# Mutations in an antibody Fv against a Streptomyces DUF1918 protein

Our target was a DUF1918 domain-containing protein from Streptomyces.

Target sequence: MTRSSMLHREHRWLGREVEDTATGRRGTLRAIAPDGDKPRPVAWLIPTGGGTEWTTDPASLANPAPLTPDTPPAS

Starting Fv, with each chain numbered sequentially: VH: EVQLVQSGAEVKKPGSSVKVSCKASGYTFTDYSMHWVRQAPGQGLEWIGEITPSDGGTNYNQKFKDRATLTVDKSTSTAYMELSSLRSEDTAVYYCARMEFHSPKLAGFDIWGQGTLVTVSS VL: DIQMTQSPSSVSASVGDRVTITCKASQGIFGGLAWYQQKPGKSPKLLIYATNKLASGVPSRFSDSGSGTDFTLTISSLQPEDFATYFCQQNFFLPITFGGGTKVEIK

This is the structural model for those sequences.
Amino acid sequence: MTRSSMLHREHRWLGREVEDTATGRRGTLRAIAPDGDKPRPVAWLIPTGGGTEWTTDPASLANPAPLTPDTPPAS
Amino acid sequence: EVQLVQSGAEVKKPGSSVKVSCKASGYTFTDYSMHWVRQAPGQGLEWIGEITPSDGGTNYNQKFKDRATLTVDKSTSTAYMELSSLRSEDTAVYYCARMEFHSPKLAGFDIWGQGTLVTVSS
Amino acid sequence: DIQMTQSPSSVSASVGDRVTITCKASQGIFGGLAWYQQKPGKSPKLLIYATNKLASGVPSRFSDSGSGTDFTLTISSLQPEDFATYFCQQNFFLPITFGGGTKVEIK
């Protein structure tokens, strides 16, 4: 594991499409990790079909979808 | 009535495997993830892993990932935990427990099985 | 792994006493805290989830407070049926981890 991997946290929905209830958007949960120099980790979400990741409060995650063939498993 | 009913106690030799079953009734099996937790005699609780019955997705505690296998049979609403390469320190009560999978809120283990004692001895 | 440090390991109290049990997470867990009661020979029973939500059928004398990493279970007026071991749990991050337990003994 690299040093940056030690900053990532495992989550039960990692690799699944989830809802960000703060924005109403859905995306694939890639990581829970710090954003820049802030110590509190955030959830990193990838829009379906690609595009720019966004971040949200990990507590705002909801409504996971089943795993898709293109989504890497969390474990 | 919501129930999780586990298979009976097992006595095993070191190096062998055990497979514990957990039959769910009284609820929609695919709405909840199934978790496995063990408790060694006089000790605390240790999470082994979870399986999501709707898609078979699993998450394992890394401590167990090379020895534990979680499966489900949706047609019988039954979850299974298999633990291989057993050692004496695997002697414990093994519990299944459900947790809401689709809830937008954090959840807990609201229903537990009765526990299955697995004893590993020479 | 997130360590859950629970204290005290045991407490003796009389019926009617206020009992507090503390649980400290080694890092923030975003409100993913639960408490369980376990009596000898029985499965754990959920008391509180999501830090402050009382599970169905659990008496209102049980409550929880805390945030970030520090959490407290309170039994406001101890009853004879509250003799048990209590465990905290974080369930936001994997692996799910539990505190070491607090045995509550009725004098």

All the structures and binding changes here were predicted by computation, and none was measured.

## Heavy p.His102Thr

We began with heavy p.His102Thr, and its predicted binding outcome was a wash against the template, meaning the best design so far. In CDR-H3, the histidine had only grazed the target's Asn63 and Pro64, and the threonine grazed Asn63 alone. Elsewhere, light Phe30 picked up a contact with target Ala59. The histidine ring seemed to contribute little, and the starting design remained the template.

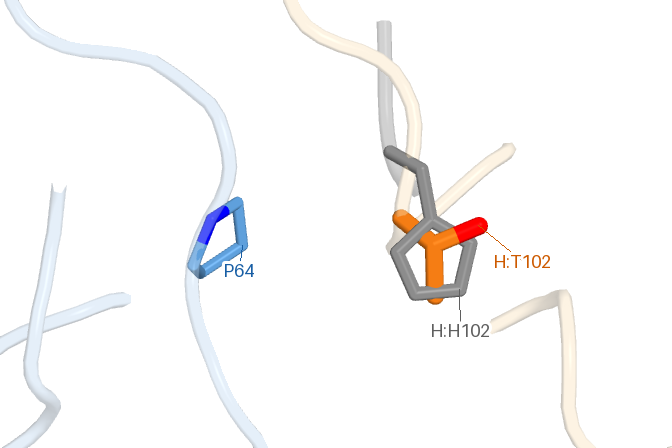
Heavy p.His102Thr is shown near target Pro64, with the old side chain in gray, the new one in orange and the target residue in blue. The close-ups each come from a single predicted structure, whose polar contacts are dashed; only those that persist from model to model count as bonds in the text.

## Heavy p.Glu50Arg

For heavy p.Glu50Arg, predicted binding deteriorated sharply. This CDR-H2 glutamate had formed a salt bridge with target Arg12, whereas the mutant could not be placed reliably on the target. The likely trouble was that a longer, positively charged side chain now faced an arginine that had just lost its acidic partner.

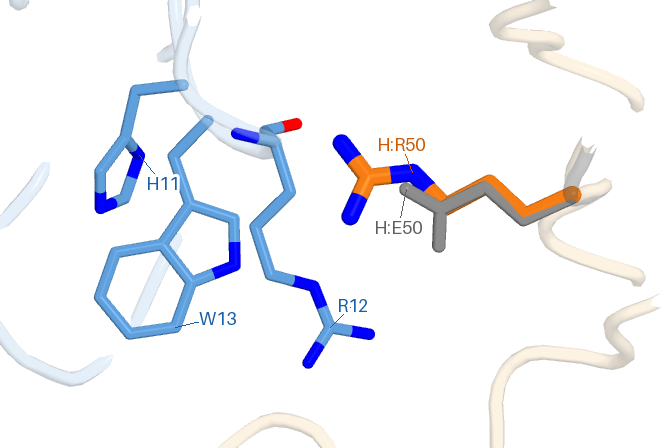
Heavy p.Glu50Arg is laid onto the template's pose beside target His11, Arg12 and Trp13.

## Heavy p.Phe101Leu

The heavy p.Phe101Leu mutant underperformed the template in modelled binding. From CDR-H3, the phenylalanine had rested against the target's Trp13, Arg16 and Pro64. Leucine gave no trustworthy pose, so we had no new contacts to inspect. Since leucine is also hydrophobic, the loss suggested that the size or flat face of the ring mattered.

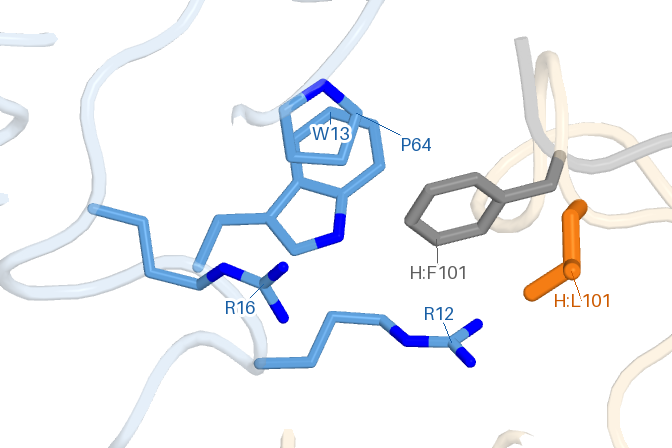
Heavy p.Phe101Leu appears with target Arg12, Trp13, Arg16 and Pro64.

## Heavy p.Thr52Leu

With heavy p.Thr52Leu, the computed outcome was a gain in binding over the template. Both the old and new CDR-H2 side chains merely brushed target Arg16, so their own contacts did not explain it. Heavy Phe101, however, gained packing against target Arg12 and a backbone hydrogen bond to target Trp13. Perhaps the larger, nonpolar residue helped indirectly, by altering how the surrounding loops settled. This mutant became the template.

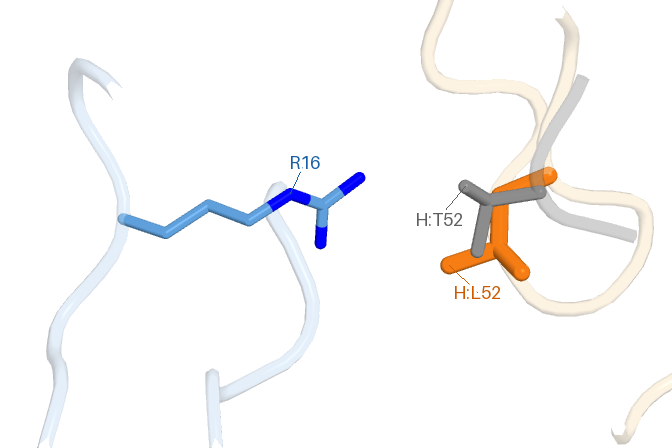
Heavy p.Thr52Leu is drawn beside target Arg16.

## Heavy p.Asn59Asp

For heavy p.Asn59Asp, binding was predicted to fall far below that of the new template. The asparagine, in CDR-H2, had made a hydrogen bond to the backbone of target Arg12, and no dependable complex emerged with aspartate. The two residues have nearly the same shape, but the aspartate side chain is charged and cannot donate a hydrogen bond. Losing that donor was a plausible cause.

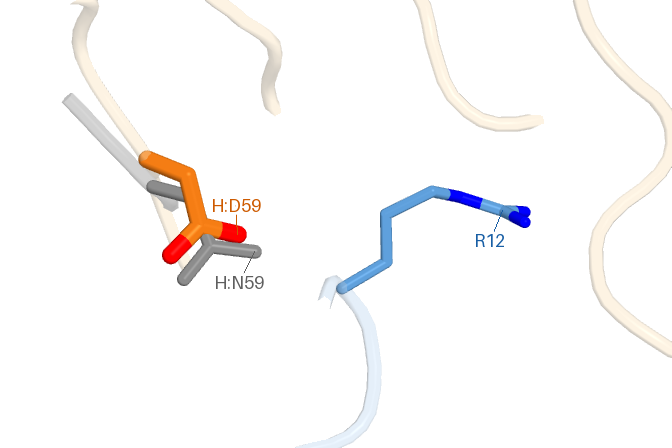
Heavy p.Asn59Asp is shown with target Arg12.

## Light p.Gln27Tyr

Over on the light chain, p.Gln27Tyr roughly paralleled the template in predicted binding. In that template the CDR-L1 glutamine made only glancing contact with target Arg9, while the tyrosine lay against both Arg9 and Pro41 of the target. You might have expected the extra packing to pay off, and the contacts did not reveal why it failed to. Glutamine stayed.

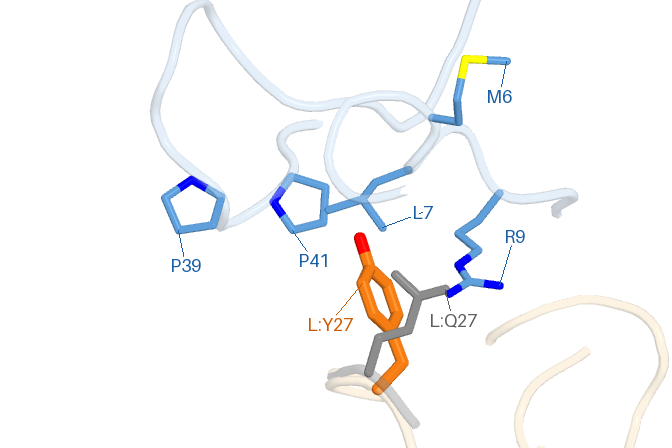
Light p.Gln27Tyr appears with target Met6, Leu7, Arg9, Pro39 and Pro41.

## Heavy p.Ser33Phe

The modelled outcome for heavy p.Ser33Phe was a large loss of binding relative to the template. This CDR-H1 serine had hydrogen-bonded to target Arg12 in the starting design, though by now it only skimmed that residue. With phenylalanine, the binding pose was uncertain. A reasonable reading was that a bulky ring did not fit so close to the arginine.

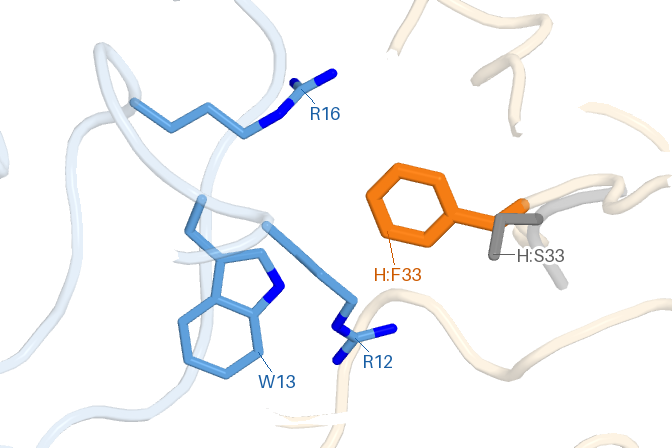
Heavy p.Ser33Phe is drawn with target Arg12, Trp13 and Arg16.

## Heavy p.Phe101Thr

For heavy p.Phe101Thr, computed binding dropped steeply. The template's phenylalanine contacted the target's Arg12, Trp13, Arg16 and Pro64, and had a backbone hydrogen bond to that tryptophan. Threonine yielded no convincing arrangement on the target. Small, polar and branched near the backbone, it probably could not cover the surface that the ring had covered.

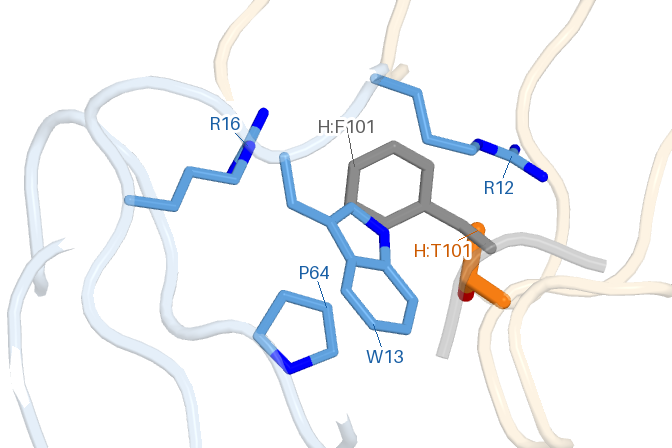
Heavy p.Phe101Thr is superimposed on the template's pose with target Arg12, Trp13, Arg16 and Pro64.

## Heavy p.Glu50Tyr

The heavy p.Glu50Tyr mutant trailed the template by a wide margin in predicted binding. Here the glutamate had only marginal contact with target Arg12, and the mutant had no reliable pose, so contacts alone did not account for so large a loss. Both tyrosine and the earlier arginine removed a negative charge and added bulk near target Arg12, and either effect could have been responsible.

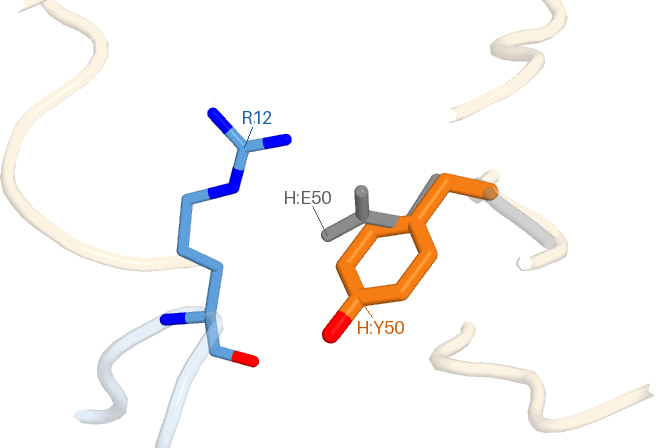
Heavy p.Glu50Tyr is laid onto the template's pose next to target Arg12.

## Heavy p.Leu52Ile

Against the template, heavy p.Leu52Ile came out about even in computed binding. Isoleucine just reached target Arg16, as leucine had, although heavy Phe101 lost its packing against target Arg12. The position appeared to accept either hydrophobic isomer, and leucine was carried forward.

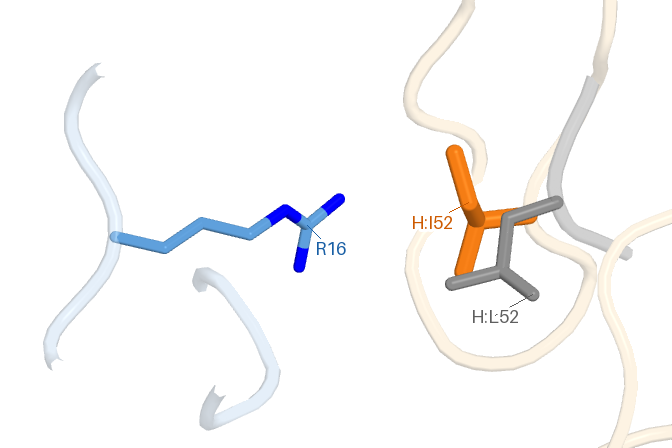
Heavy p.Leu52Ile is shown beside target Arg16.

## Light p.Phe30Tyr

For light p.Phe30Tyr, predicted binding improved. The CDR-L1 phenylalanine had leaned on the target's Arg40, Pro41 and Pro58, whereas tyrosine sat against Pro58 and Ala59, both in a helical part of the target. Adding a hydroxyl kept the ring while making its tip polar, which may have favored this shift. No new hydrogen bond appeared to confirm that idea. The mutant became the template, now carrying heavy Leu52 and light Tyr30.

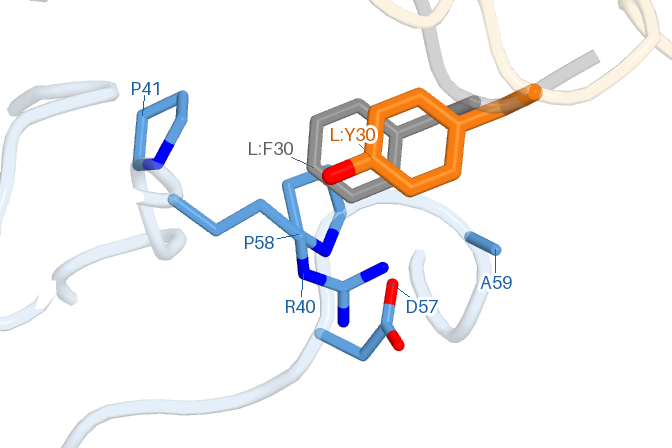
Light p.Phe30Tyr appears with target Arg40, Pro41, Asp57, Pro58 and Ala59.

## Heavy p.Phe101Ser

The heavy p.Phe101Ser mutant fell far short of this template in modelled binding. The phenylalanine had been nestled against the target's Arg12, Trp13 and Arg16, still with its backbone hydrogen bond to the tryptophan. With serine, the Fv could not be positioned with confidence. Presumably so small a side chain left most of that patch uncovered.

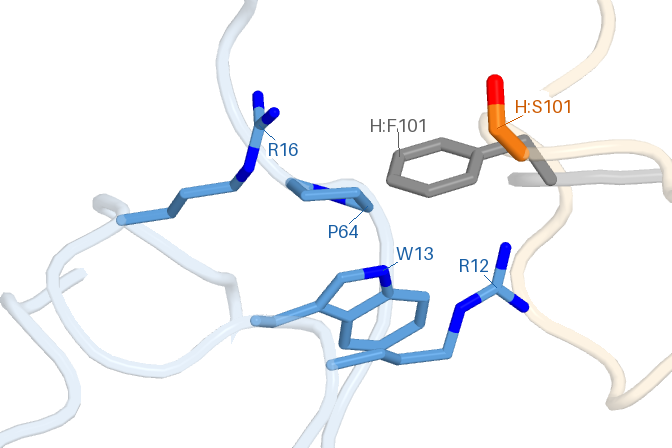
Heavy p.Phe101Ser is drawn with target Arg12, Trp13, Arg16 and Pro64.

## Heavy p.Phe101Thr alongside light Tyr30

Heavy p.Phe101Thr then came up on the newer template, and the predicted outcome was again a large loss of binding. The ring that had met the target's Arg12, Trp13 and Arg16 was gone, and once more no credible pose resulted. The light-chain tyrosine apparently did nothing to make that ring dispensable.

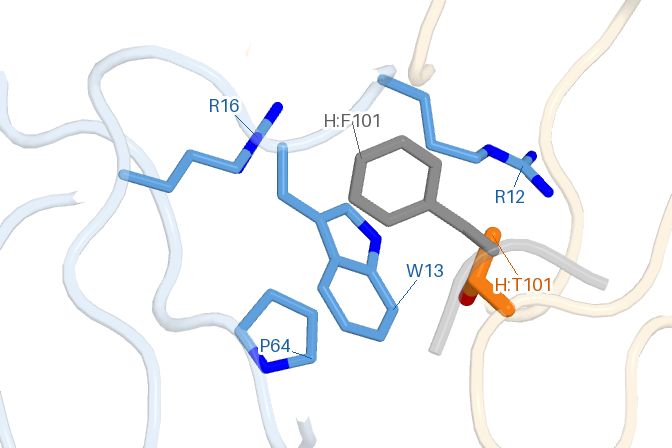
Heavy p.Phe101Thr is overlaid on the newer template's pose with target Arg12, Trp13, Arg16 and Pro64.

## Heavy p.Phe101Asp

For heavy p.Phe101Asp, modelled binding worsened greatly. This time we did have contacts to look at: aspartate traded the phenylalanine's packing and backbone hydrogen bond for salt bridges with the target's Arg12 and Arg16. Light Tyr30 also gained a hydrogen bond to the backbone of target Pro41, while heavy His102 lost its packing against target Pro64.

Those salt bridges looked attractive, but a charged group must shed water to form them, and they probably could not repay both that cost and the lost packing. Leucine, threonine, serine and aspartate all pointed to a need for the broad aromatic ring, which stayed.

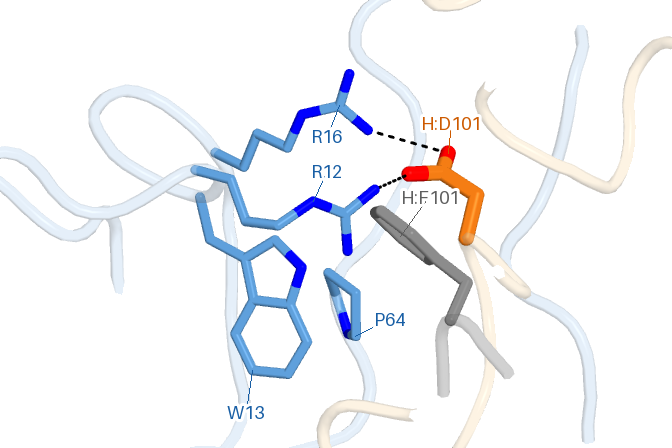
Heavy p.Phe101Asp is shown with target Arg12, Trp13, Arg16 and Pro64.

## Light p.Ile96Asp

The light p.Ile96Asp mutant outperformed the template in predicted binding. The CDR-L3 isoleucine had made no lasting contact with the target, whereas aspartate formed a salt bridge with target Arg12. The heavy chain adjusted too, with new packing of heavy Glu50 against target Arg12, heavy Asp55 against target Pro66, and heavy Phe101 against target Ala65. That phenylalanine gave up its packing with the target's Arg12 and Trp13, along with its backbone hydrogen bond to the latter.

Aspartate had also reached this arginine from heavy position 101. The likely difference was that here it replaced a side chain doing little at the interface, leaving the aromatic ring available. This mutation was kept.

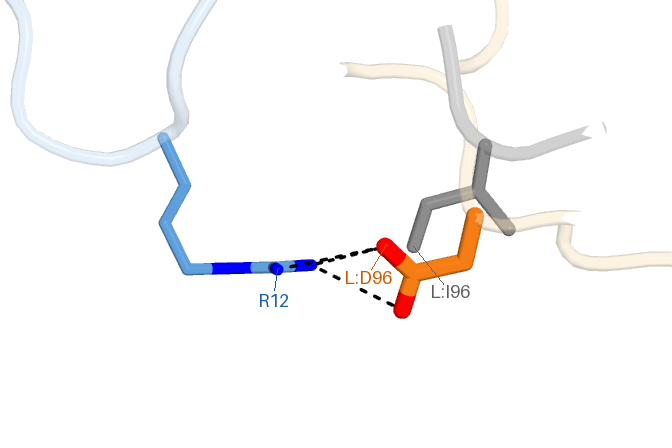
Light p.Ile96Asp is drawn beside target Arg12.

## Heavy p.Thr52Leu, light p.Phe30Tyr and light p.Ile96Asp together

The best design overall combined these three mutations. Its predicted binding was far better than that of the starting Fv, although the modelled interface carried only moderate confidence.

Final Fv: VH: EVQLVQSGAEVKKPGSSVKVSCKASGYTFTDYSMHWVRQAPGQGLEWIGEILPSDGGTNYNQKFKDRATLTVDKSTSTAYMELSSLRSEDTAVYYCARMEFHSPKLAGFDIWGQGTLVTVSS VL: DIQMTQSPSSVSASVGDRVTITCKASQGIYGGLAWYQQKPGKSPKLLIYATNKLASGVPSRFSDSGSGTDFTLTISSLQPEDFATYFCQQNFFLPDTFGGGTKVEIK

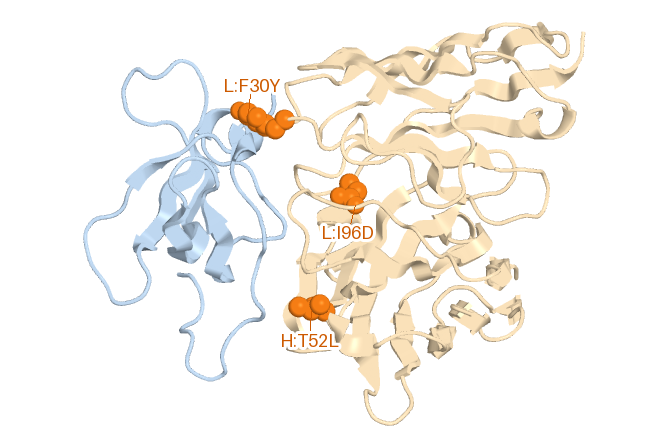
The whole final complex is shown with the target in pale blue, the binder in pale orange and the side chains that differ from the start as orange spheres.

So what did this target want from a binder? Above all, the predictions favored a close-fitting, acidic site around target Arg12. Heavy Glu50 and light Asp96 supplied salt bridges, heavy Asn59 hydrogen-bonded to its backbone, and heavy Met99, heavy Leu106 and light Leu94 provided nonpolar walls. Next to that site, they favored an aromatic ring at heavy position 101, which finally lay against target Arg16 and the target loop from Pro64 to Pro66. They also preferred leucine or isoleucine at heavy position 52, and tyrosine at light position 30 against the target's Pro58 and Ala59.

Other contacts appeared in the model but were never tested by mutation. Heavy Asp55 paired with target Arg16, light Phe92 covered target His11 and Pro58, and light Phe93 met target Arg9 and Ile32. Heavy position 102 and light position 27 each tolerated the one substitution tried.

The changes to avoid, according to the predictions, were bulk at heavy position 33, a large nonacidic residue at heavy 50, an acid in place of the amide at heavy 59, and a smaller, nonaromatic residue at heavy 101. Even on this arginine-rich surface, added negative charge was favored only where it displaced no useful side chain.